# Side-chain changes in a minibinder against a DUF3828 protein

Target, a DUF3828 domain-containing protein from Acidobacteriota (possibly a single domain of it): MFSIKNITKRVALIAAFAFLIFTNANYAQTSSAPEKAANDFYKWYLHELNKDKFPVDDAKPQLLKMISKRLGKWVYSKAYREYGADYFIDAQDWDKNWESGIKISKAAVKGNTATLKVTLISPGEDFGNHTLNVKLVKETGKWKIDRIKGENN

Starting design, a 72-residue minibinder: MEDLREKLRIAAASGDPELFTERVEEFLEAGAESDPLDPMQRLHIRMRLRRAADDPEELERLLAKIDRIYAQ

Co-folded model of the target and the binder:
């Protein structure tokens, strides 16, 4: 026969344990989700741009780790050298404030593919929220950027 | 090229973004004639120069960097 004090202790422990499980589950899902892969890519990519580094020329090993094999082959082809824009941001210029203004939509996941939107926000005088439709593929257990298309293209 | 750099500086100092854009394109076109960079390198230089329009120290830093590239 349980006393009221024992029931109260069990409820408090369950609530604390549920809180820890809930926070851990959210962290783990975020860490392994395609949304996190897209966020990590654009935070890194835009950080490099803000340091006057263009990853295709200045950070090839890291870029290749974060993009699919298919995309990596094209990005290091002659065709890309004549593309006329930065493929990853679908633009001929960037806004320094985009690095701190990345917004990732929830992904639509289907097997080893995922699609989501990346919105690059500039709250200052620099114009233009810039929205990208991003496809990711899972390769060797990791989500990789595979295709990018500007919403207005 | 030094004449084109001076035109860039004058356009930046004028505060006229349309004029500065014209001078950037003139600068890039002249560079393509004498020692052409590939189109991606030219894009990257254009992106840097456009962001330096209102920052004279950054403009001079970029012009010096570009000079080292063309001198190679």
């Amino acid at each position: 026969m349980f006393s009221i004090k024992n029931i109260t202790k069990r409820v408090a422990l369950i609530a604390a344990f549920a809180f820890l499980i809930f926070t851990n589950a959210n962290y783990a899902q975020t860490s392994s989700a395609p949304e996190k892969a897209a966020n990590d890519f654009y935070k890194w990519y835009l950080h490099e741009l803000n340091k006057d580094k263009f990853p295709v020329d200045d950070a090839k090993p890291q870029l290749l780790k974060m993009i699919s094999k298919r995309l990596g082959k094209w990005v290091y082809s002659k065709a890309y050298r004549e593309y006329g824009a930065d493929y990853f941001i679908d633009a001929q210029d960037w806004d320094k404030n985009w690095e701190s203004g990345i917004k990732i939509s929830k992904a639509a996941v289907k097997g080893n593919t995922a699609t989501l939107k990346v919105t690059l926000i500039s709250p200052g005088e620099d114009f233009g929220n810039h929205t990208l439709n991003v496809k990711l593929v899972k390769e060797t257990g990791k989500w990789k950027i595979d295709r990018i298309k500007g919403e207005n293209n | 090229m030094e004449d084109l750099r001076e035109k860039l500086r004058i356009a930046a100092a004028s505060g006229d973004p349309e004029l500065f854009t014209e001078r950037v394109e003139e600068f890039l076109e002249a560079g393509a004639e004498s020692d052409p960079l590939d189109p991606m390198q030219r894009l990257h230089i254009r992106m840097r120069l456009r962001r330096a329009a209102d920052d004279p120290e950054e403009l001079e830093r970029l012009l010096a960097k570009i000079d080292r590239i063309y001198a190679q």

The target site was built largely from loops, with the aromatic residues F54 and W94 among the acidic D52 and D93, and included a helical stretch carrying Y80, R81 and E82. The binder met it mainly through helix 3, helped by the preceding loop and by helix 4. All structures and outcomes here were computed rather than measured, so experiments might show different effects on binding. Each round altered the best design so far, the incumbent, and was compared with it.

## Round 1: L43F

Binder L43, in helix 3, rested against target A85 and Q92. With phenylalanine in its place, the modelled interface deteriorated sharply. No reliable pose emerged, possibly because a rigid aromatic ring was too large for the space that leucine filled.

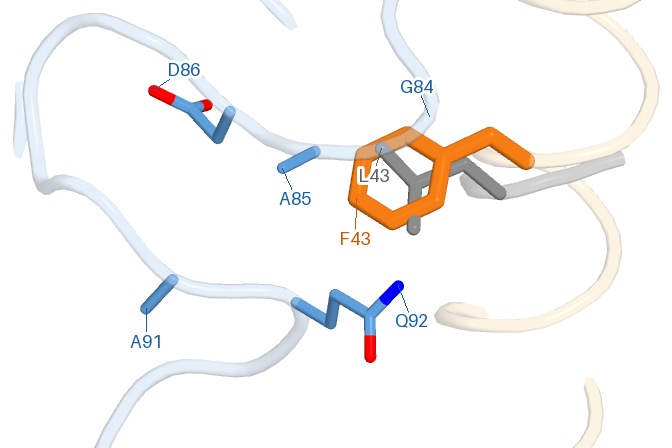
L43F near target A85, D86 and Q92, with the old side chain in gray, the new one in orange and target residues in blue. Each close-up shows one of several predicted models, with close polar atoms joined by dashes; the text goes by what most predictions agree on, which may be fewer bonds.

## Round 2: R51F

Phenylalanine replaced binder R51, a helix 3 residue that formed a salt bridge with target D52 and lay against W94. The modelled interface deteriorated, and the binder's placement became uncertain. The ring apparently could not make up for the lost polar contact.

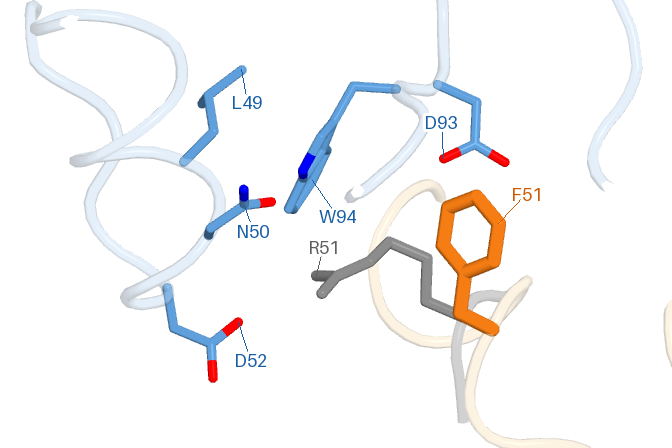
R51F, overlaid on the incumbent's pose, near target D52, D93 and W94.

## Round 3: R51G

The same arginine was changed to glycine, removing the side chain that reached target D52 and W94. A large deterioration of the modelled interface followed, with no dependable pose. Glycine offers little packing surface and tends to destabilize helices, and either may have mattered.

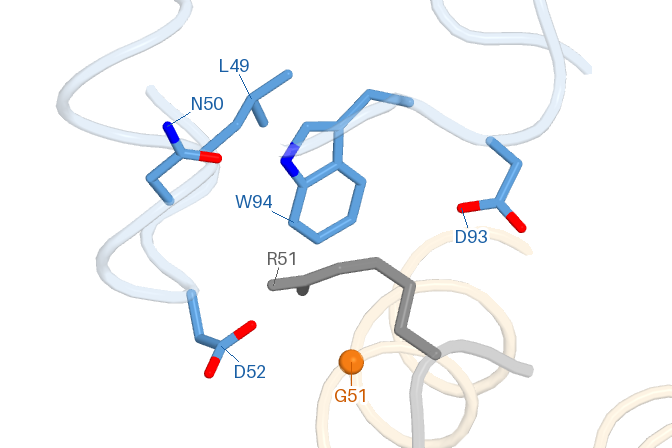
R51G beside target D52, D93 and W94.

## Round 4: R51Q and E58R

Binder R51, the partner of target D52 and W94, became glutamine, while binder E58, whose negative charge on helix 4 lay near D52, became arginine. The modelled interface improved, and both changes were carried forward.

Q51 still lay against target W94 and formed hydrogen bonds to its backbone and to D93. R58 took over the salt bridge with D52. The pair probably turned a repulsion into an attraction while freeing position 51 for hydrogen bonding, although neither change was tested alone.

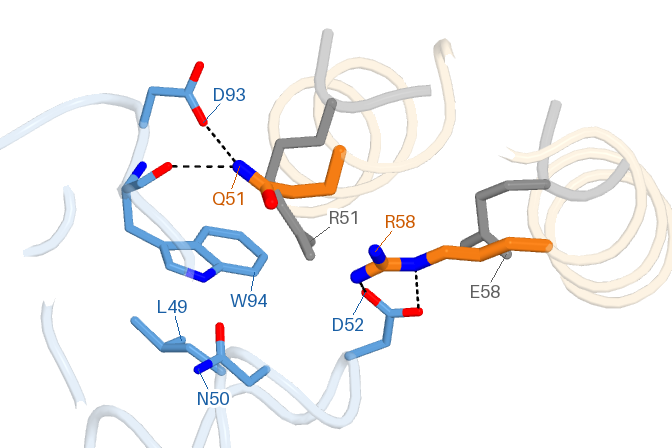
R51Q and E58R with target D52, D93 and W94.

## Round 5: M40Q

Binder M40, early in helix 3, touched target Y80 and R81 and shared a backbone-to-backbone hydrogen bond with R81. When it became glutamine, the modelled interface deteriorated, so methionine stayed. Q40 kept those contacts and added hydrogen bonds to the backbone of target Y83 and A85, and binder D38 settled against R81. These gains did not explain the result.

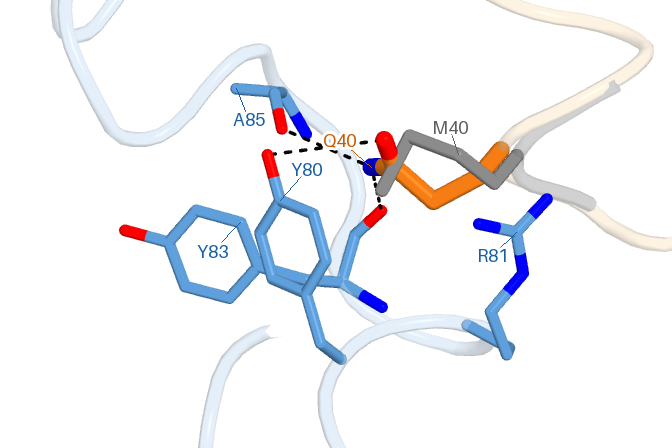
M40Q among target Y80, R81, Y83 and A85.

## Round 6: R58V

Valine replaced binder R58, the helix 4 salt-bridge partner of target D52. The modelled interface deteriorated. V58 made no lasting contact with the target, and although binder R48 now paired with D52 and binder Q51 touched target K96, these seemed not to compensate.

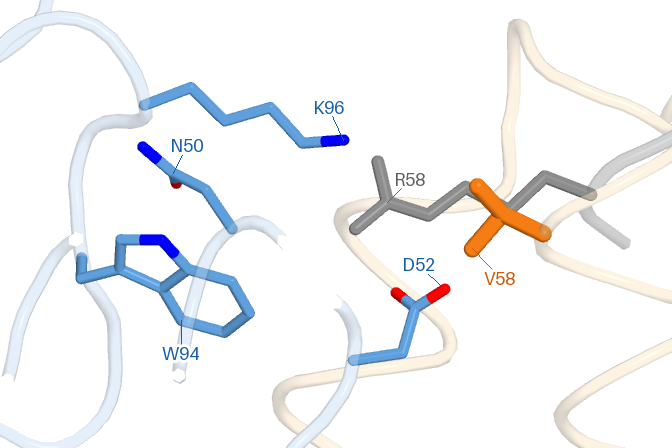
R58V with target N50, D52, W94 and K96.

## Round 7: D38F

Binder D38, in the loop before helix 3, formed a salt bridge with target R81. Changing it to phenylalanine made the modelled interface deteriorate severely. The binder could not be placed with confidence, suggesting that the charge pair helped to anchor this end of the helix.

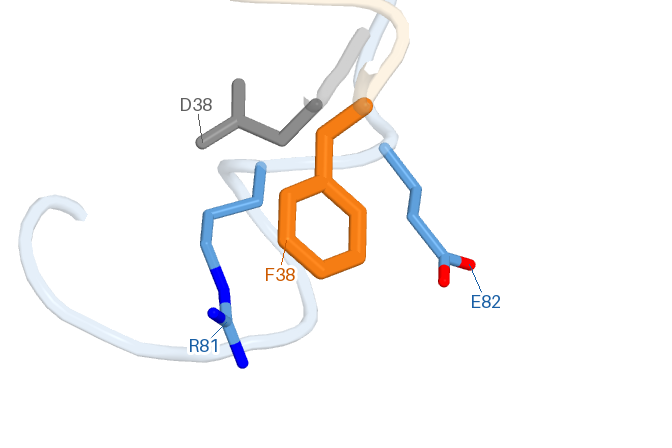
D38F next to target R81 and E82.

## Round 8: L43H and H44I

Two helix 3 neighbours changed together. Binder L43, against target A85 and Q92, became histidine, and binder H44, which touched target F54 and hydrogen-bonded to D57, became isoleucine. The modelled interface deteriorated greatly, leaving no trustworthy pose. A polar ring in leucine's place, the loss of a polar group at 44, or both could have been responsible.

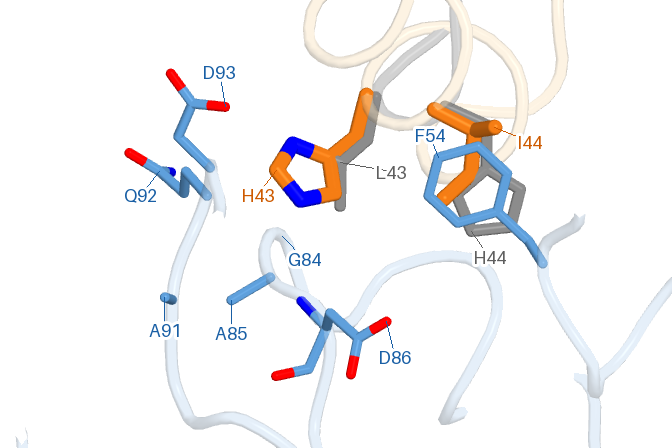
L43H and H44I, overlaid on the incumbent's pose, near target F54, A85, D86 and Q92.

## Round 9: H44D

Binder H44 alone, the contact for target F54 and D57, was changed to aspartate. The modelled interface deteriorated sharply and the pose was unresolved. A likely cause was repulsion between the new carboxylate and target D57.

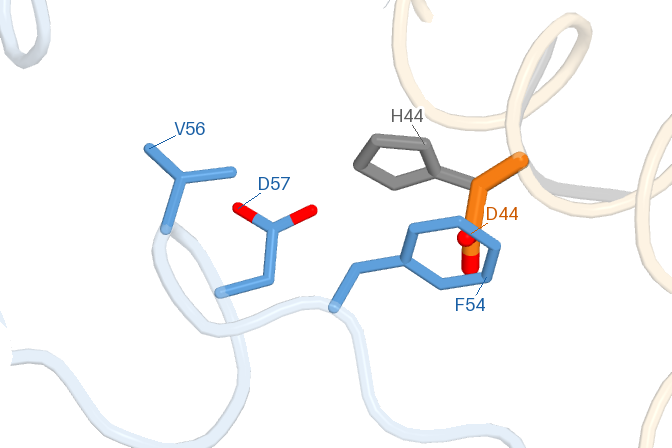
H44D, overlaid on the incumbent's pose, beside target F54, V56 and D57.

## Round 10: D38I and L43I

Isoleucine replaced both binder D38, paired with target R81, and binder L43, seated on target A85 and Q92. The deterioration of the modelled interface was large, and no reliable pose was found. Isoleucine cannot form a salt bridge, and its branch near the backbone may have fitted poorly at 43, but the two effects could not be separated.

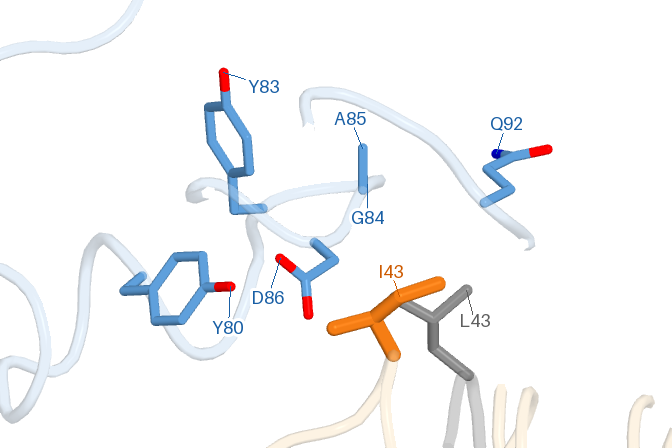
L43I among target G84, A85, D86 and Q92.

## Round 11: H44Q

Binder H44, still touching target F54 and hydrogen-bonded to D57, was changed to glutamine. The modelled interface improved, and Q44 joined Q51 and R58 in the incumbent.

Q44 kept the F54 contact but not the bond to D57. Binder I45 took the place of M47 against F54, and binder D38 leaned on target R81. Binder R48 moved its hydrogen bond from the backbone of target D52 to that of K53 and lost a salt bridge with target D58. A flexible, neutral amide may have let the helix seat better, though no single contact accounted for the gain.

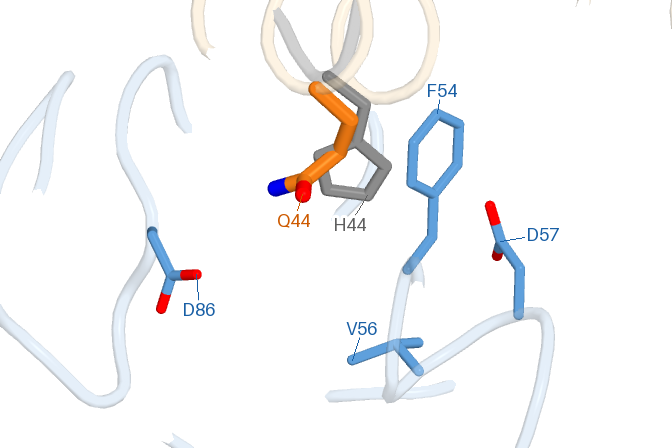
H44Q with target F54, V56, D57 and D86.

## Round 12: M40E

Glutamate replaced binder M40, which lay against target Y80 and R81. The modelled interface deteriorated steeply, with no well-defined pose. Despite the nearby arginine, a carboxylate may have been ill suited to a spot bordered by the target's backbone carbonyls.

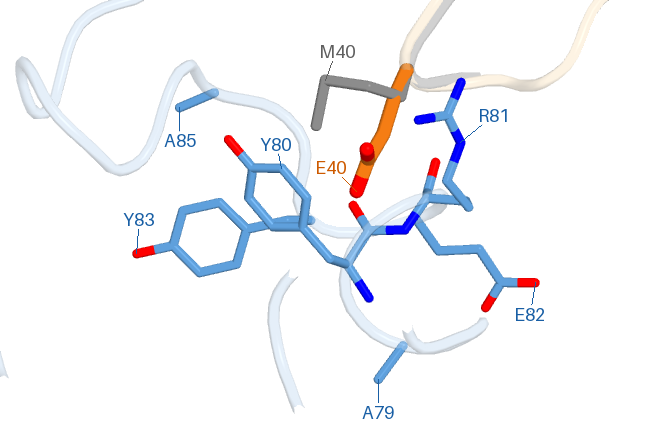
M40E, overlaid on the incumbent's pose, near target Y80, R81, E82 and Y83.

## Round 13: Q41D

Binder Q41, in helix 3, only grazed target D57 and R81. On its change to aspartate, the modelled interface deteriorated greatly and the placement became unreliable. Such light contacts hardly explained the loss, but repulsion from target D57 or a less stable helix might have contributed.

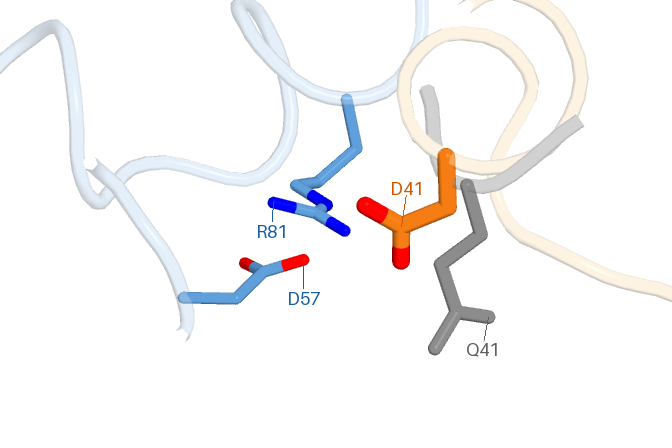
Q41D, overlaid on the incumbent's pose, with target D57 and R81.

## Round 14: R58K

Binder R58, salt-bridged to target D52, was exchanged for lysine. The modelled interface deteriorated. K58 kept the bridge and rested on D52, but several shifts from round 11 were reversed: binder Q44 bonded to target D57, M47 replaced I45 on target F54, and R48 returned to the backbone of D52. R48 also left target W94. Charge alone seemed insufficient, and arginine's reach and broad head group may have supported a better seating.

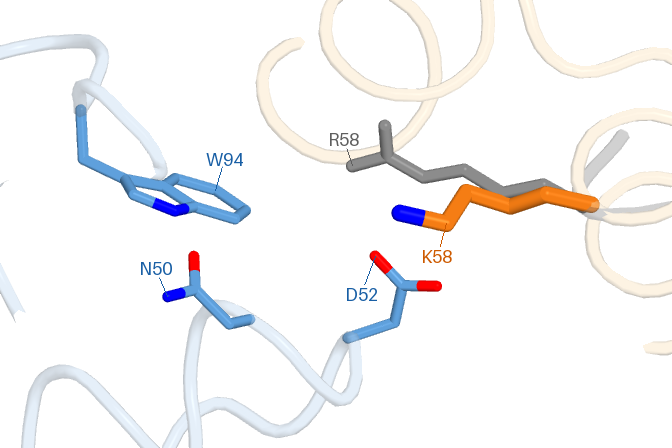
R58K beside target N50, D52 and W94.

## Round 15: P39W and R48W

Tryptophan was placed at two helix 3 positions. Binder P39 had touched target E82, while binder R48 had lain against target D52, F54 and W94 and bonded to the backbone of K53. The modelled interface deteriorated severely.

W39 touched target G84, and W48 kept only the D52 contact. Binder I45 and K65 both left F54, although K65 gained a hydrogen bond to the backbone of D52. Thinner packing around F54 was a plausible cause, but neither change could be singled out.

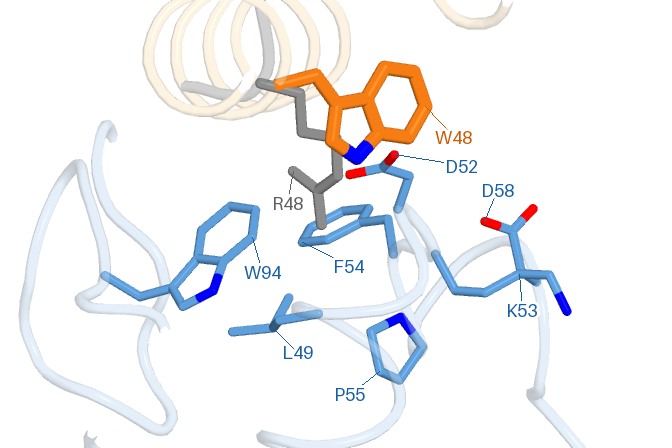
R48W among target D52, K53, F54 and W94.

## Round 16: R48G and R58E

Binder R48, spanning target D52, K53, F54 and W94, became glycine, and binder R58, paired with D52, became glutamate. The result was a large deterioration of the modelled interface, without a credible pose. The changes removed a broad contact and put a negative charge back near D52, and either or both could have done the harm.

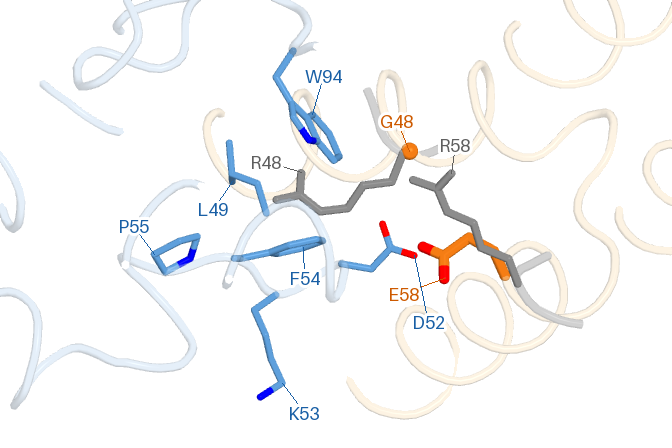
R48G and R58E, overlaid on the incumbent's pose, near target D52, K53, F54 and W94.

## Round 17: M40Q

Binder M40, against target Y80 and R81, was again changed to glutamine, now in an incumbent carrying Q44. The modelled interface improved, and the change was kept.

As in round 5, Q40 retained methionine's contacts and bonded to the backbone of target Y83 and A85. This time binder Q44 also gained a hydrogen bond to target D86. On helix 4, L62 moved from target D52 to F54, and K65 traded a salt bridge with target D58 for a bond to the backbone of D52. Only position 44 differed between the two rounds, suggesting that the two glutamines worked together.

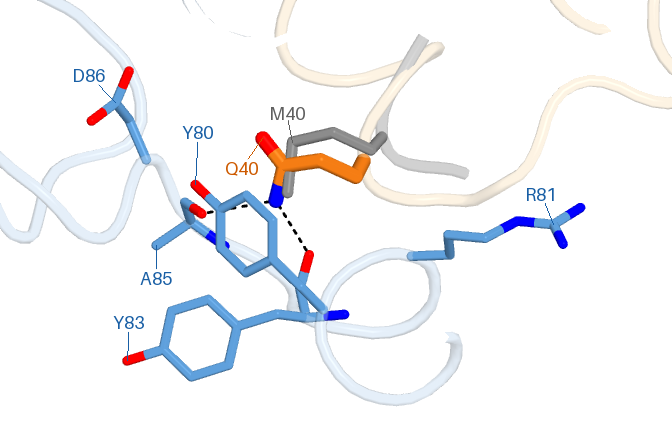
M40Q with target Y80, R81, Y83, A85 and D86.

## Round 18: Q44V

Valine replaced binder Q44, which touched target F54 and hydrogen-bonded to D86. The modelled interface deteriorated sharply. V44 still met F54 but could not bond to D86. Binder M47 gained contact with F54 as L62 lost it, and R48 left target K53 and W94 for new bonds with D52. The position appeared to need a longer side chain with a neutral polar tip.

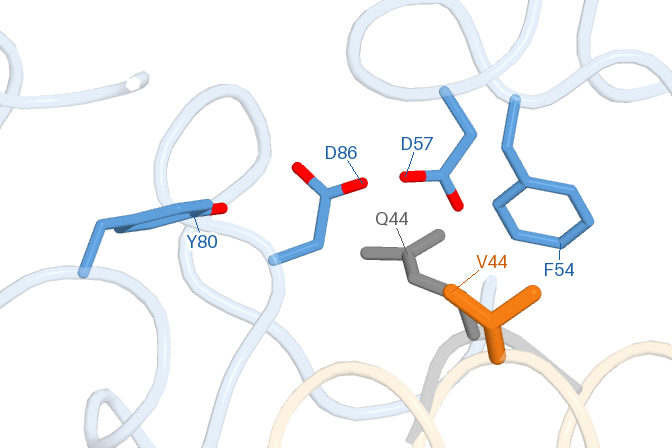
Q44V near target F54, D57, Y80 and D86.

## The final design

The best design was that of round 17: MEDLREKLRIAAASGDPELFTERVEEFLEAGAESDPLDPQQRLQIRMRLRQAADDPERLERLLAKIDRIYAQ

It carried M40Q, H44Q, R51Q and E58R. Its modelled interface was greatly improved over that of the starting design and was predicted with confidence.

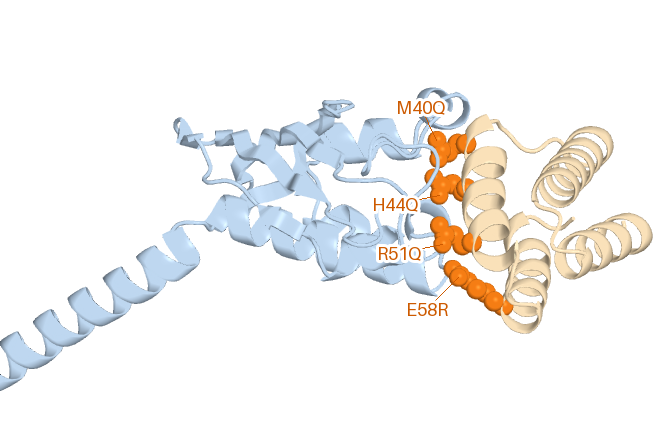
The final complex, with the target in pale blue, the binder in pale orange and side chains that differ from the start as orange spheres.

## What the predictions favored

The predictions favored a binder that surrounded target F54 with side chains and offered neutral hydrogen-bonding groups to the nearby loops. In the final model, binder Q44, I45, R48, L62, K65, I69 and Y70 all touched F54, while L43 and M47 lay against target D86 and Q92. Glutamine suited binder position 44, near target D86, and position 40, beside the backbone of target Y83 and A85, though it surpassed methionine at 40 only once Q44 was present. Glutamine at 51, introduced together with R58, engaged target D93 and W94.

Complementary charges were favored at the flanks, with binder D38 facing target R81 and binder R58, preferred over lysine or valine, facing target D52. Leucine at 43 and arginine at 48 were best left in place, although R48 was only changed alongside other residues.

The predictions disfavored acidic side chains at binder positions 40, 41 and 44, phenylalanine at 38, 43 or 51, glycine at 51 and valine at 44. Extra contacts did not guarantee a better predicted interface, and the worth of a change could depend on its neighbours.